# Side-chain replacements in a minibinder against a DUF4286 family protein

The binder covers a face of β-strands, and the loops at its edge, on a DUF4286 family protein from Sphingobacteriaceae. This surface mixes hydrophobic side chains with threonines and a few acidic groups. The 83-residue minibinder meets it mainly through helices 1 and 3.

Target sequence: MILYNVTIILENEIQIEWLNWMQREQIPAIMGTDCFISSRLLKVVDSPNEGVTYCVQFISDSIQKLNEFKEKHEGLLNANTPIEFNNKVVIFPTVMEFIDNQ

Starting binder sequence: SESMASIKTKARLLKAGIDVFRRRIEKNGLEDDPEAMDYLEDLEDLHDELVDVVDEGDDTDRGTELIDQIKDIYSVVIFQYLM

The predicted pose of the binder on its target:
Amino acid sequence: MILYNVTIILENEIQIEWLNWMQREQIPAIMGTDCFISSRLLKVVDSPNEGVTYCVQFISDSIQKLNEFKEKHEGLLNANTPIEFNNKVVIFPTVMEFIDNQ
Amino acid sequence: SESMASIKTKARLLKAGIDVFRRRIEKNGLEDDPEAMDYLEDLEDLHDELVDVVDEGDDTDRGTELIDQIKDIYSVVIFQYLM
Repeated sequence: MILYNVTIILENEIQIEWLNWMQREQIPAIMGTDCFISSRLLKVVDSPNEGVTYCVQFISDSIQKLNEFKEKHEGLLNANTPIEFNNKVVIFPTVMEFIDNQ
Repeated sequence: SESMASIKTKARLLKAGIDVFRRRIEKNGLEDDPEAMDYLEDLEDLHDELVDVVDEGDDTDRGTELIDQIKDIYSVVIFQYLM
């Protein structure tokens, strides 16, 4: 099992609009690539208003599908972003492998 | 290809992330954890240099490199201390 974790730090003023867009549009678009079997959206507790931190986690059961996502679809992390969020977010992915039985 | 304006925005947002980690260290009493303190020191040192690059306003390649280094360390911090 492979975890594709996307960390997002964003300005508080766009938080509500960003959450709606992420859940209704971006997560479905990324899941629609068929590279991942599940997704999860998390907020880091005690994030300050100057930068609220989220993680969106996508789980793949195949290193080949993760590599396909990175080669063909990773541009979706930025290209689908509405222009009103431009320069108000920082986004960075991290790839991890599950070592336990989860 | 990244502008200095974009680098400045990322520097500000990354500072907020580093401050979450500092607050978590204080809240959870981790001042005696050498691994956590080493991560915090590394993040703060890199961010201080990033601020200098932004203040000088001309070395976007170095700014991008510093942002990437901060991102790599913070990704570990997220999983070990913040999630």

All structures and binding outcomes here are computational predictions, untested by experiment. Each variant is built on the current lead, initially the starting binder, and compared with it. Replacements are always in the binder, and the residues they contact belong to the target.

## Leu13Val, Arg24Ile and Lys27Arg

Binder Leu13 rests against target Ile9, Leu10, Val89 and Val90, while Arg24 hydrogen-bonds to the Val45 backbone and Lys27 forms a salt bridge with Asp46. The modeled complex suggests that replacing all three greatly loosens binding. No reliable placement emerges. Valine may underfill the hydrophobic patch, and isoleucine cannot make the side-chain hydrogen bond, but these effects are not separated.

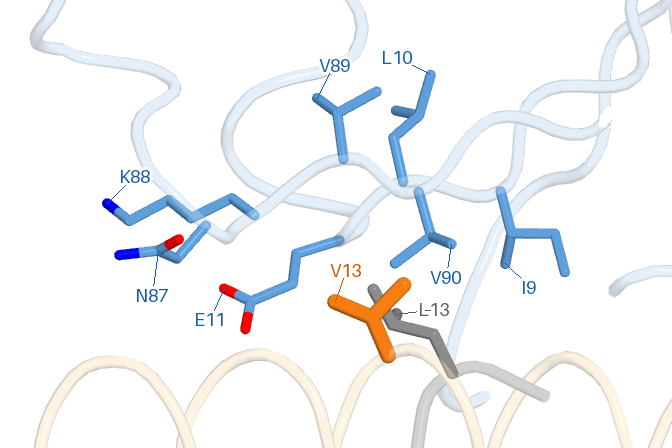
Leu13Val near target Ile9, Leu10, Val89 and Val90, with the old side chain gray, the new one orange and target residues blue. Here and below, any dashes link polar atoms that lie close in one sampled model; only those that persist from model to model count as bonds in the text.

## Ala16Tyr, Arg24Leu and Lys71Gln

Binder Ala16 touches Glu50 and Gly51, Arg24 bonds to the Val45 backbone, and Lys71 lies against Phe92. The binder bearing these replacements is predicted to engage the target more tightly, and becomes the current lead. Tyr16 additionally reaches Ile9 and Glu11, Gln71 stays on Phe92, and Leu24 finds no lasting partner. The ring plausibly fills space that alanine leaves empty, although the gain belongs to the set.

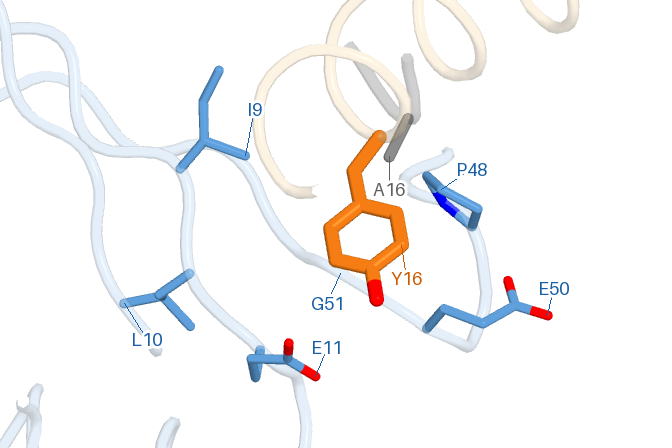
Ala16Tyr beside target Ile9, Glu11, Glu50 and Gly51.

## Gln71Ala

Binder Gln71 lies against target Phe92. Following its replacement with alanine, predicted binding is reduced. Ala71 still touches Phe92, but binder Leu13 loses Leu10 and binder Tyr74 loses Thr7. A longer side chain may help seat the helices.

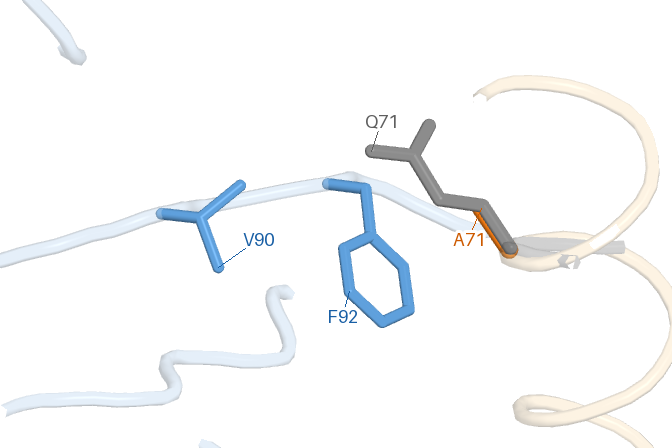
Gln71Ala beside target Val90 and Phe92.

## Ser75Trp

Binder Ser75 touches and hydrogen-bonds to target Thr94. The computed outcome of tryptophan here is strongly negative for binding. The indole reaches Asn5, Thr94 and Met96, but the hydrogen bond disappears and binder Leu13 loses Leu10. So large a ring probably crowds a position where the helix runs close to the sheet.

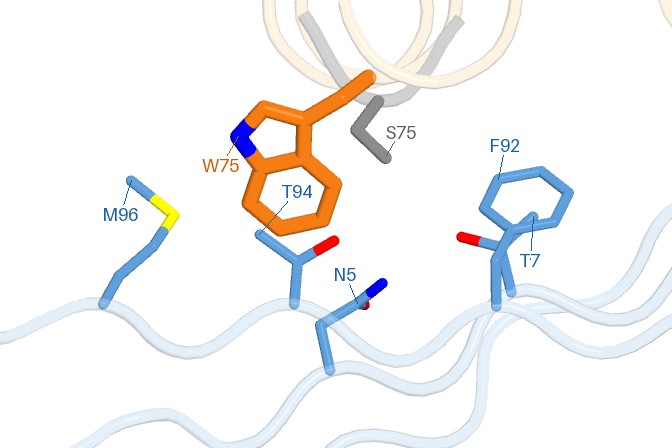
Ser75Trp beside target Asn5, Thr94 and Met96.

## Leu24Arg

Binder Leu24 has no persistent partner on the target. The modeled complex suggests that restoring arginine tightens binding, and this variant becomes the current lead. Arg24 regains the Val45 backbone hydrogen bond and forms a salt bridge with Asp46, while binder Tyr16 gains a hydrogen bond to Glu11. A long, cationic donor appears to suit this acidic loop, so the earlier gain probably came despite Leu24.

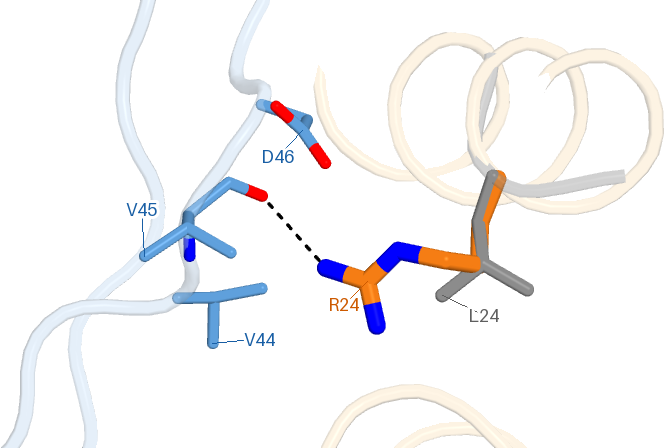
Leu24Arg beside target Val45 and Asp46.

## Val20Glu

Binder Val20 touches target Ser47. The binder bearing glutamate here is predicted to engage the target about as tightly as the current lead, and is not retained. Glu20 lies against Val44, Ser47 and Pro48 and hydrogen-bonds to Ser47 and to the side chain and backbone of Thr53. The cost of stripping water from a carboxylate may offset these bonds.

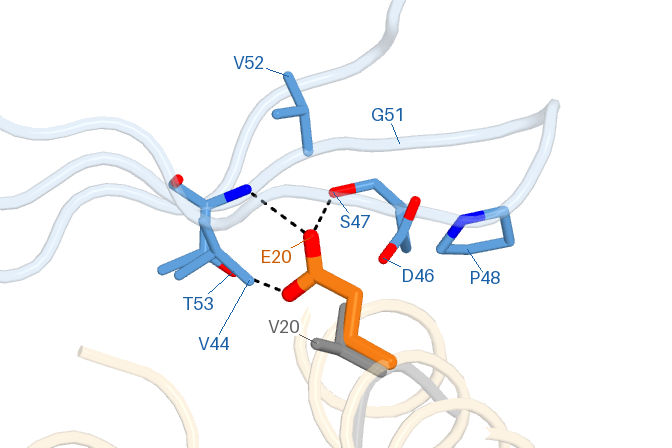
Val20Glu beside target Val44, Ser47, Pro48 and Thr53.

## Val20Glu, Tyr74Phe, Ile78Leu and Met83Leu

Binder Val20 touches Ser47, Tyr74 meets Thr7 and Phe92, Ile78 meets Cys55, and Met83 meets Leu42. Following these replacements, predicted binding is enhanced, and all four pass into the current lead. Glu20 again bonds to Ser47 and Thr53, Phe74 adds Ile9 and Thr53, Leu78 adds Thr7, and Leu83 adds Cys55. Binder Arg23 gains a hydrogen bond to the Asp46 backbone, although Arg24 loses its salt bridge. Since Val20Glu alone is neutral, the gain probably needs the improved hydrophobic fit, possibly in concert with the glutamate.

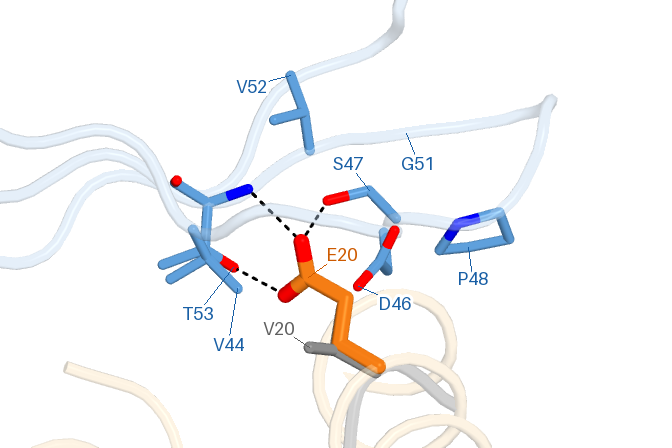
Val20Glu beside target Val44, Ser47, Pro48, Val52 and Thr53.

## Thr9Ala, Tyr16Ala, Phe74Tyr and Ser75Thr

Binder Thr9 touches Asn87, Tyr16 spans Ile9, Glu11, Glu50 and Gly51, Phe74 covers Thr7, Ile9, Thr53 and Phe92, and Ser75 bonds to Thr94. The computed outcome is negative for binding. Ala9 keeps Asn87, but Ala16 retains only Glu50 and Thr75 lacks the hydrogen bond. Tyr74 bonds to Thr53 while binder Glu20 loses some contact there, so the hydroxyl may intrude on the glutamate's site. Any of these losses could contribute.

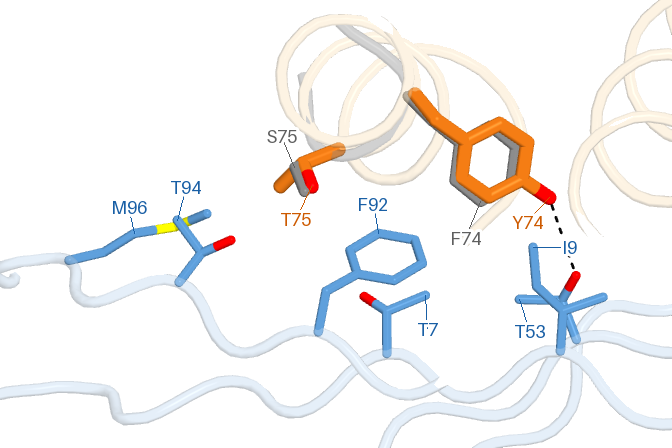
Phe74Tyr and Ser75Thr beside target Thr7, Thr53, Phe92 and Thr94.

## Glu20Asp, Ser75Asp, Leu78Ile and Leu83Ile

Binder Glu20 bonds to Ser47 and Thr53, and Ser75 to Thr94; Leu78 touches Thr7 and Cys55, and Leu83 touches Leu42 and Cys55. The modeled complex suggests that these replacements loosen binding. Asp20 holds only Ser47, Asp75 loses the hydrogen bond, Ile78 trades Thr7 for Val44, and Ile83 merely grazes the surface. Reach and branching seem to matter even where chemical character is conserved.

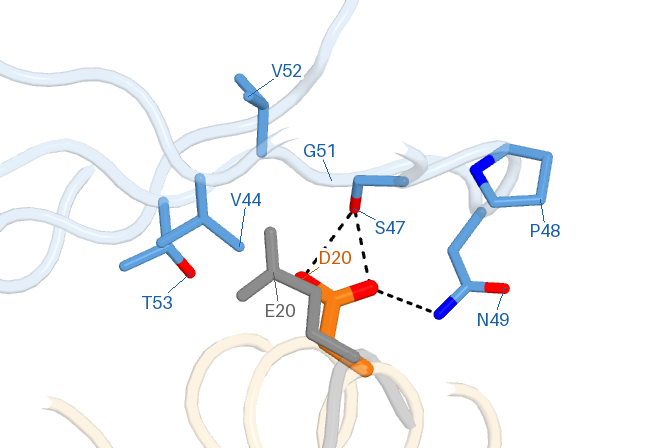
Glu20Asp beside target Ser47, Pro48 and Thr53.

## Leu13Thr, Arg23Gln, Phe74Trp and Ser75Asn

Binder Leu13 now contacts Leu10, Glu11, Lys88, Val89 and Val90. Arg23 and Ser75 bond to the Asp46 backbone and Thr94 respectively, and Phe74 covers the patch around Thr7. The binder bearing these replacements is predicted to engage the target far less tightly. Gln23 and Asn75 preserve the hydrogen bonds and Trp74 keeps the same partners, but Thr13 touches only Ile9 and Val90, and binder Tyr16 loses its bond to Glu11. The small, polar threonine is a likely, though unproven, cause.

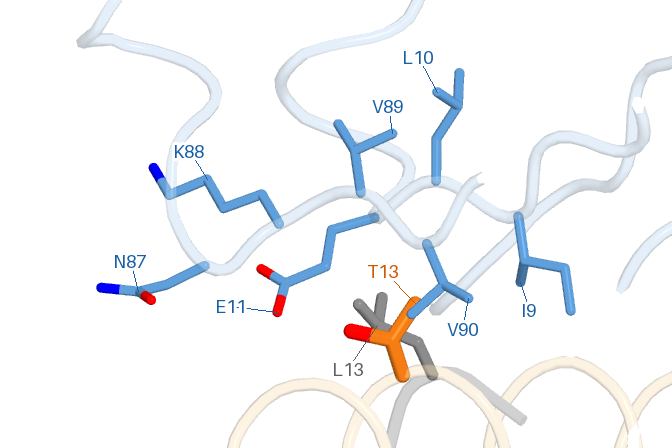
Leu13Thr near target Ile9, Leu10, Val89 and Val90.

## Lys10Phe, Arg24Ile, Gln71Tyr and Phe79Asn

Binder Lys10 touches Val90, Arg24 bonds to the Val45 backbone, Gln71 meets Phe92, and Phe79 covers Leu3, Asn5 and Met96. Following these replacements, predicted binding is sharply reduced. The binder's position becomes uncertain, leaving no contacts to interpret. Removing both a hydrophobic ring and a hydrogen-bond donor could be responsible, as could the added bulk.

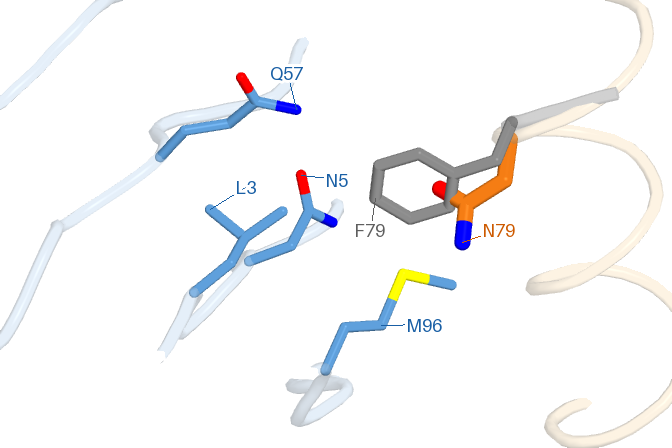
Phe79Asn near target Leu3, Asn5 and Met96, with the variant superimposed on the earlier design's pose.

## Lys10Arg, Leu14Val, Glu20Asp and Lys27Asn

Binder Lys10 touches Val90, Leu14 touches Phe92, Glu20 bonds to Ser47 and Thr53, and Lys27 pairs with Asp46. The computed outcome is strongly negative for binding. Arg10 keeps Val90, but Val14 leaves Phe92, Asp20 only brushes the loop, and Asn27 has no stable partner. Shortening several side chains together probably weakens the hold of helix 1.

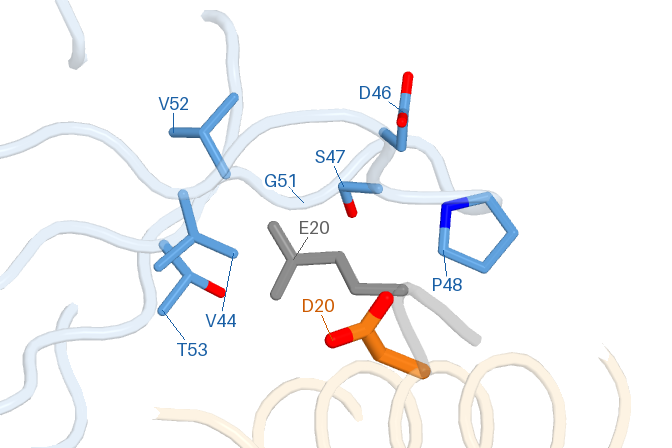
Glu20Asp near target Asp46, Ser47, Pro48 and Thr53.

## Leu13Lys

Binder Leu13 sits among target Leu10, Glu11, Lys88, Val89 and Val90. The modeled complex suggests that lysine here greatly loosens binding. No dependable binding arrangement is found. Burying a charge in this largely hydrophobic site is presumably too costly, even with Glu11 nearby.

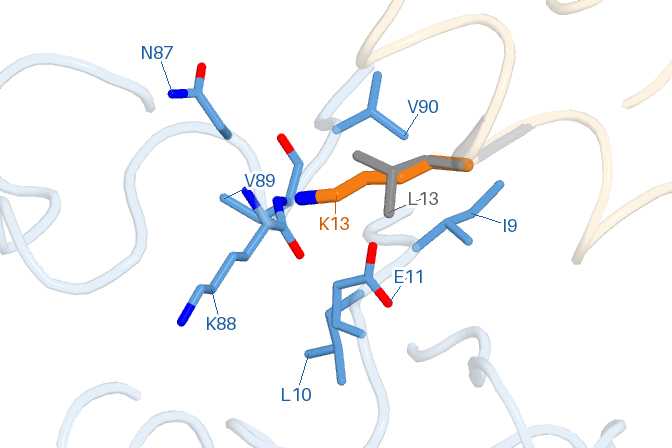
Leu13Lys near target Leu10, Glu11, Val89 and Val90, with the variant superimposed on the earlier design's pose.

## Tyr16Ala, Glu20Gln and Gln71Lys

Binder Tyr16 reaches Ile9 and bonds to Glu11, Glu20 bonds to Ser47 and Thr53, and Gln71 meets Phe92. The binder bearing these replacements is predicted to engage the target less tightly. Ala16 touches only Glu50 and Gly51, and Lys71 stays on Phe92. Gln20 retains bonds to Ser47 and Thr53 but exchanges the Thr53 backbone for that of Val44 and Val45. Loss of the tyrosine is a plausible cause, though it is not isolated.

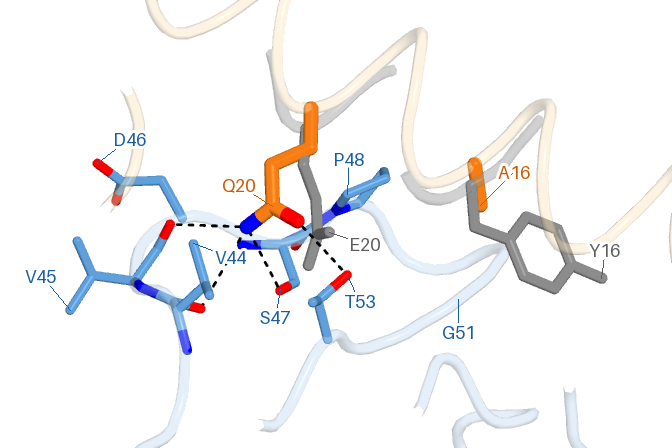
Glu20Gln and Tyr16Ala near target Val44, Val45, Ser47, Gly51 and Thr53.

## Thr9Ile, Gln71Leu and Leu83Gln

Binder Thr9 touches Asn87, Gln71 meets Phe92, and Leu83 lies against Leu42 and Cys55. Following these replacements, predicted binding is greatly reduced. Ile9 and Leu71 keep their partners, whereas Gln83 makes no lasting contact, and binder Leu14 and Phe74 lose Phe92 and Ile9 respectively. A polar amide may be unable to hold the binder's terminus on its hydrophobic patch.

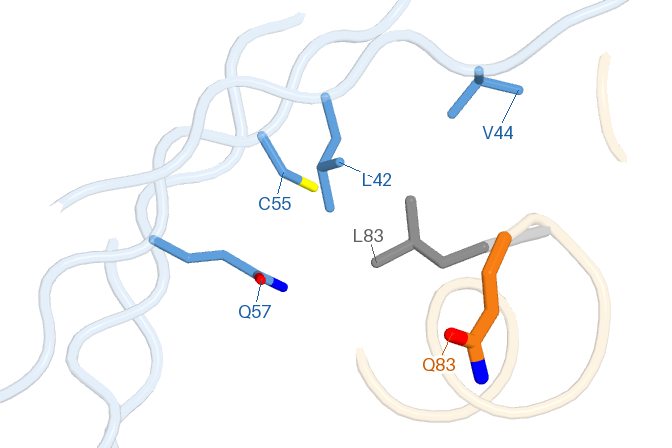
Leu83Gln near target Leu42, Val44 and Cys55.

## Arg12Tyr, Lys27Arg and Gln71Arg

Binder Arg12 forms a salt bridge with Glu11 and bonds to the Asn87 backbone, Lys27 pairs with Asp46, and Gln71 meets Phe92. The computed outcome is strongly negative for binding. The binder cannot be placed with certainty. Tyrosine necessarily forfeits the salt bridge, but either new arginine could also contribute.

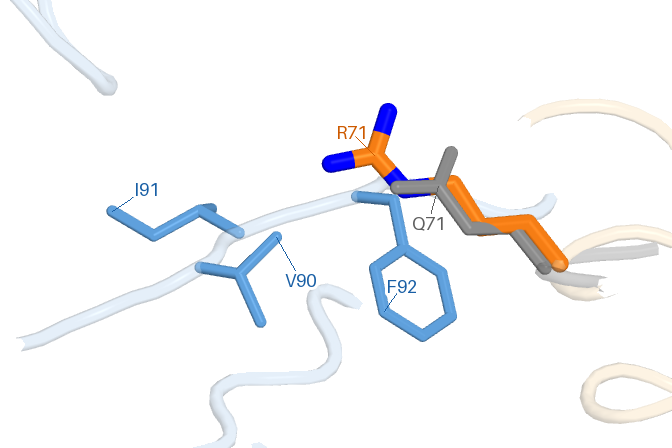
Gln71Arg near target Val90 and Phe92, with the variant superimposed on the earlier design's pose.

## Leu13Gln, Leu14Val and Tyr16Leu

Binder Leu13 occupies the site by Leu10, Val89 and Val90, Leu14 touches Phe92, and Tyr16 spans Ile9 to Gly51 and bonds to Glu11. The modeled complex suggests that these replacements greatly loosen binding. The binder adopts a different pose, in which Gln13 skims the surface, Val14 has no regular partner, and Leu16 moves to Asn87 and Val90. Together, the original residues probably keep helix 1 in register.

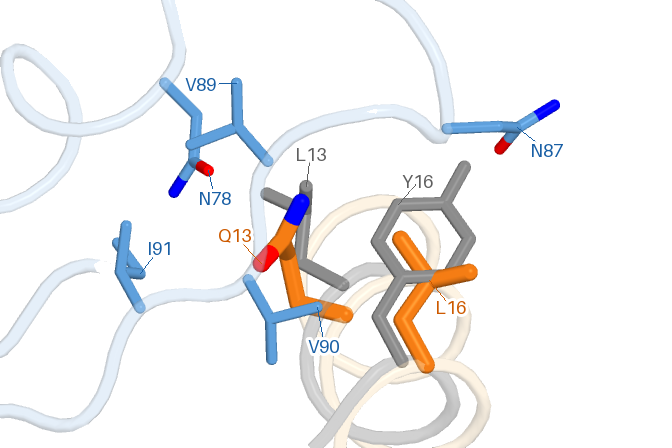
Leu13Gln and Tyr16Leu near target Asn87, Val89 and Val90, with the old binder superimposed on the new pose.

## Leu13Val

Binder Leu13 contacts target Leu10, Glu11, Lys88, Val89 and Val90. The binder bearing valine here is predicted to engage the target far less tightly. No credible placement results. Hydrophobicity alone appears insufficient: valine is shorter, β-branched and less suited to a helix. This replacement could by itself explain the first variant's outcome.

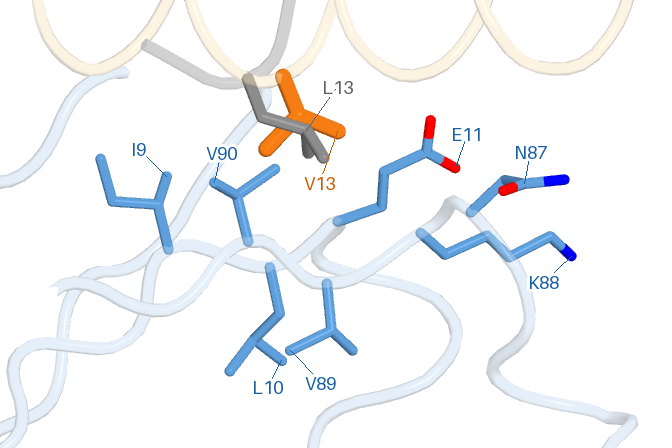
Leu13Val near target Leu10, Lys88, Val89 and Val90.

## The final design and the preferences of the target

The best design carries Ala16Tyr, Val20Glu, Lys71Gln, Tyr74Phe, Ile78Leu and Met83Leu, with Arg24 restored. It is predicted to bind far better than the starting binder, and its interface is modeled with confidence.

Final binder sequence: SESMASIKTKARLLKYGIDEFRRRIEKNGLEDDPEAMDYLEDLEDLHDELVDVVDEGDDTDRGTELIDQIQDIFSVVLFQYLL

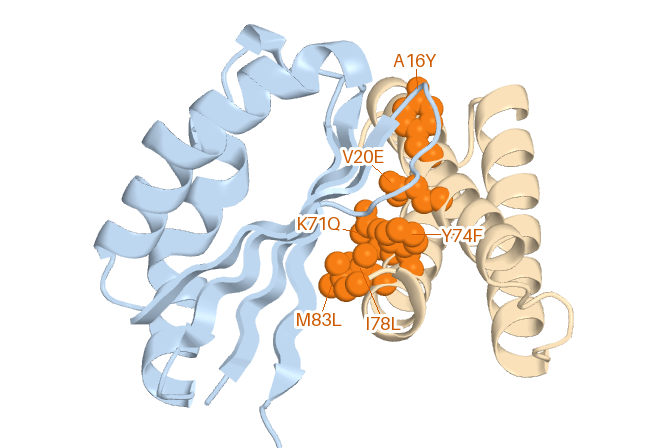
The final complex, with the target pale blue, the binder pale orange and side chains that differ from the start as orange spheres.

Single replacements give the clearest guidance. The predictions favor leucine at binder position 13 against target Leu10, Val89 and Val90, arginine over leucine at 24 beside Val45 and Asp46, glutamine over alanine at 71, and a small serine at 75 that bonds to Thr94.

Grouped replacements support the rest less directly. On helix 1, the predictions favor Arg12 and Tyr16 near target Glu11, Leu14 on Phe92, and Lys27 at Asp46. Glu20 reaches Ser47 and Thr53, although it brings no predicted gain alone. Across the target's sheet, they favor hydrophobic binder residues: Phe74 over Thr7 and Ile9, Leu78 and Leu83 around Cys55, and Phe79 over Leu3 and Met96.

They disfavor charge or a shorter side chain at binder position 13 and tryptophan at 75. More tentatively, they also disfavor alanine at 16, aspartate at 20 and polar replacements at 79 and 83.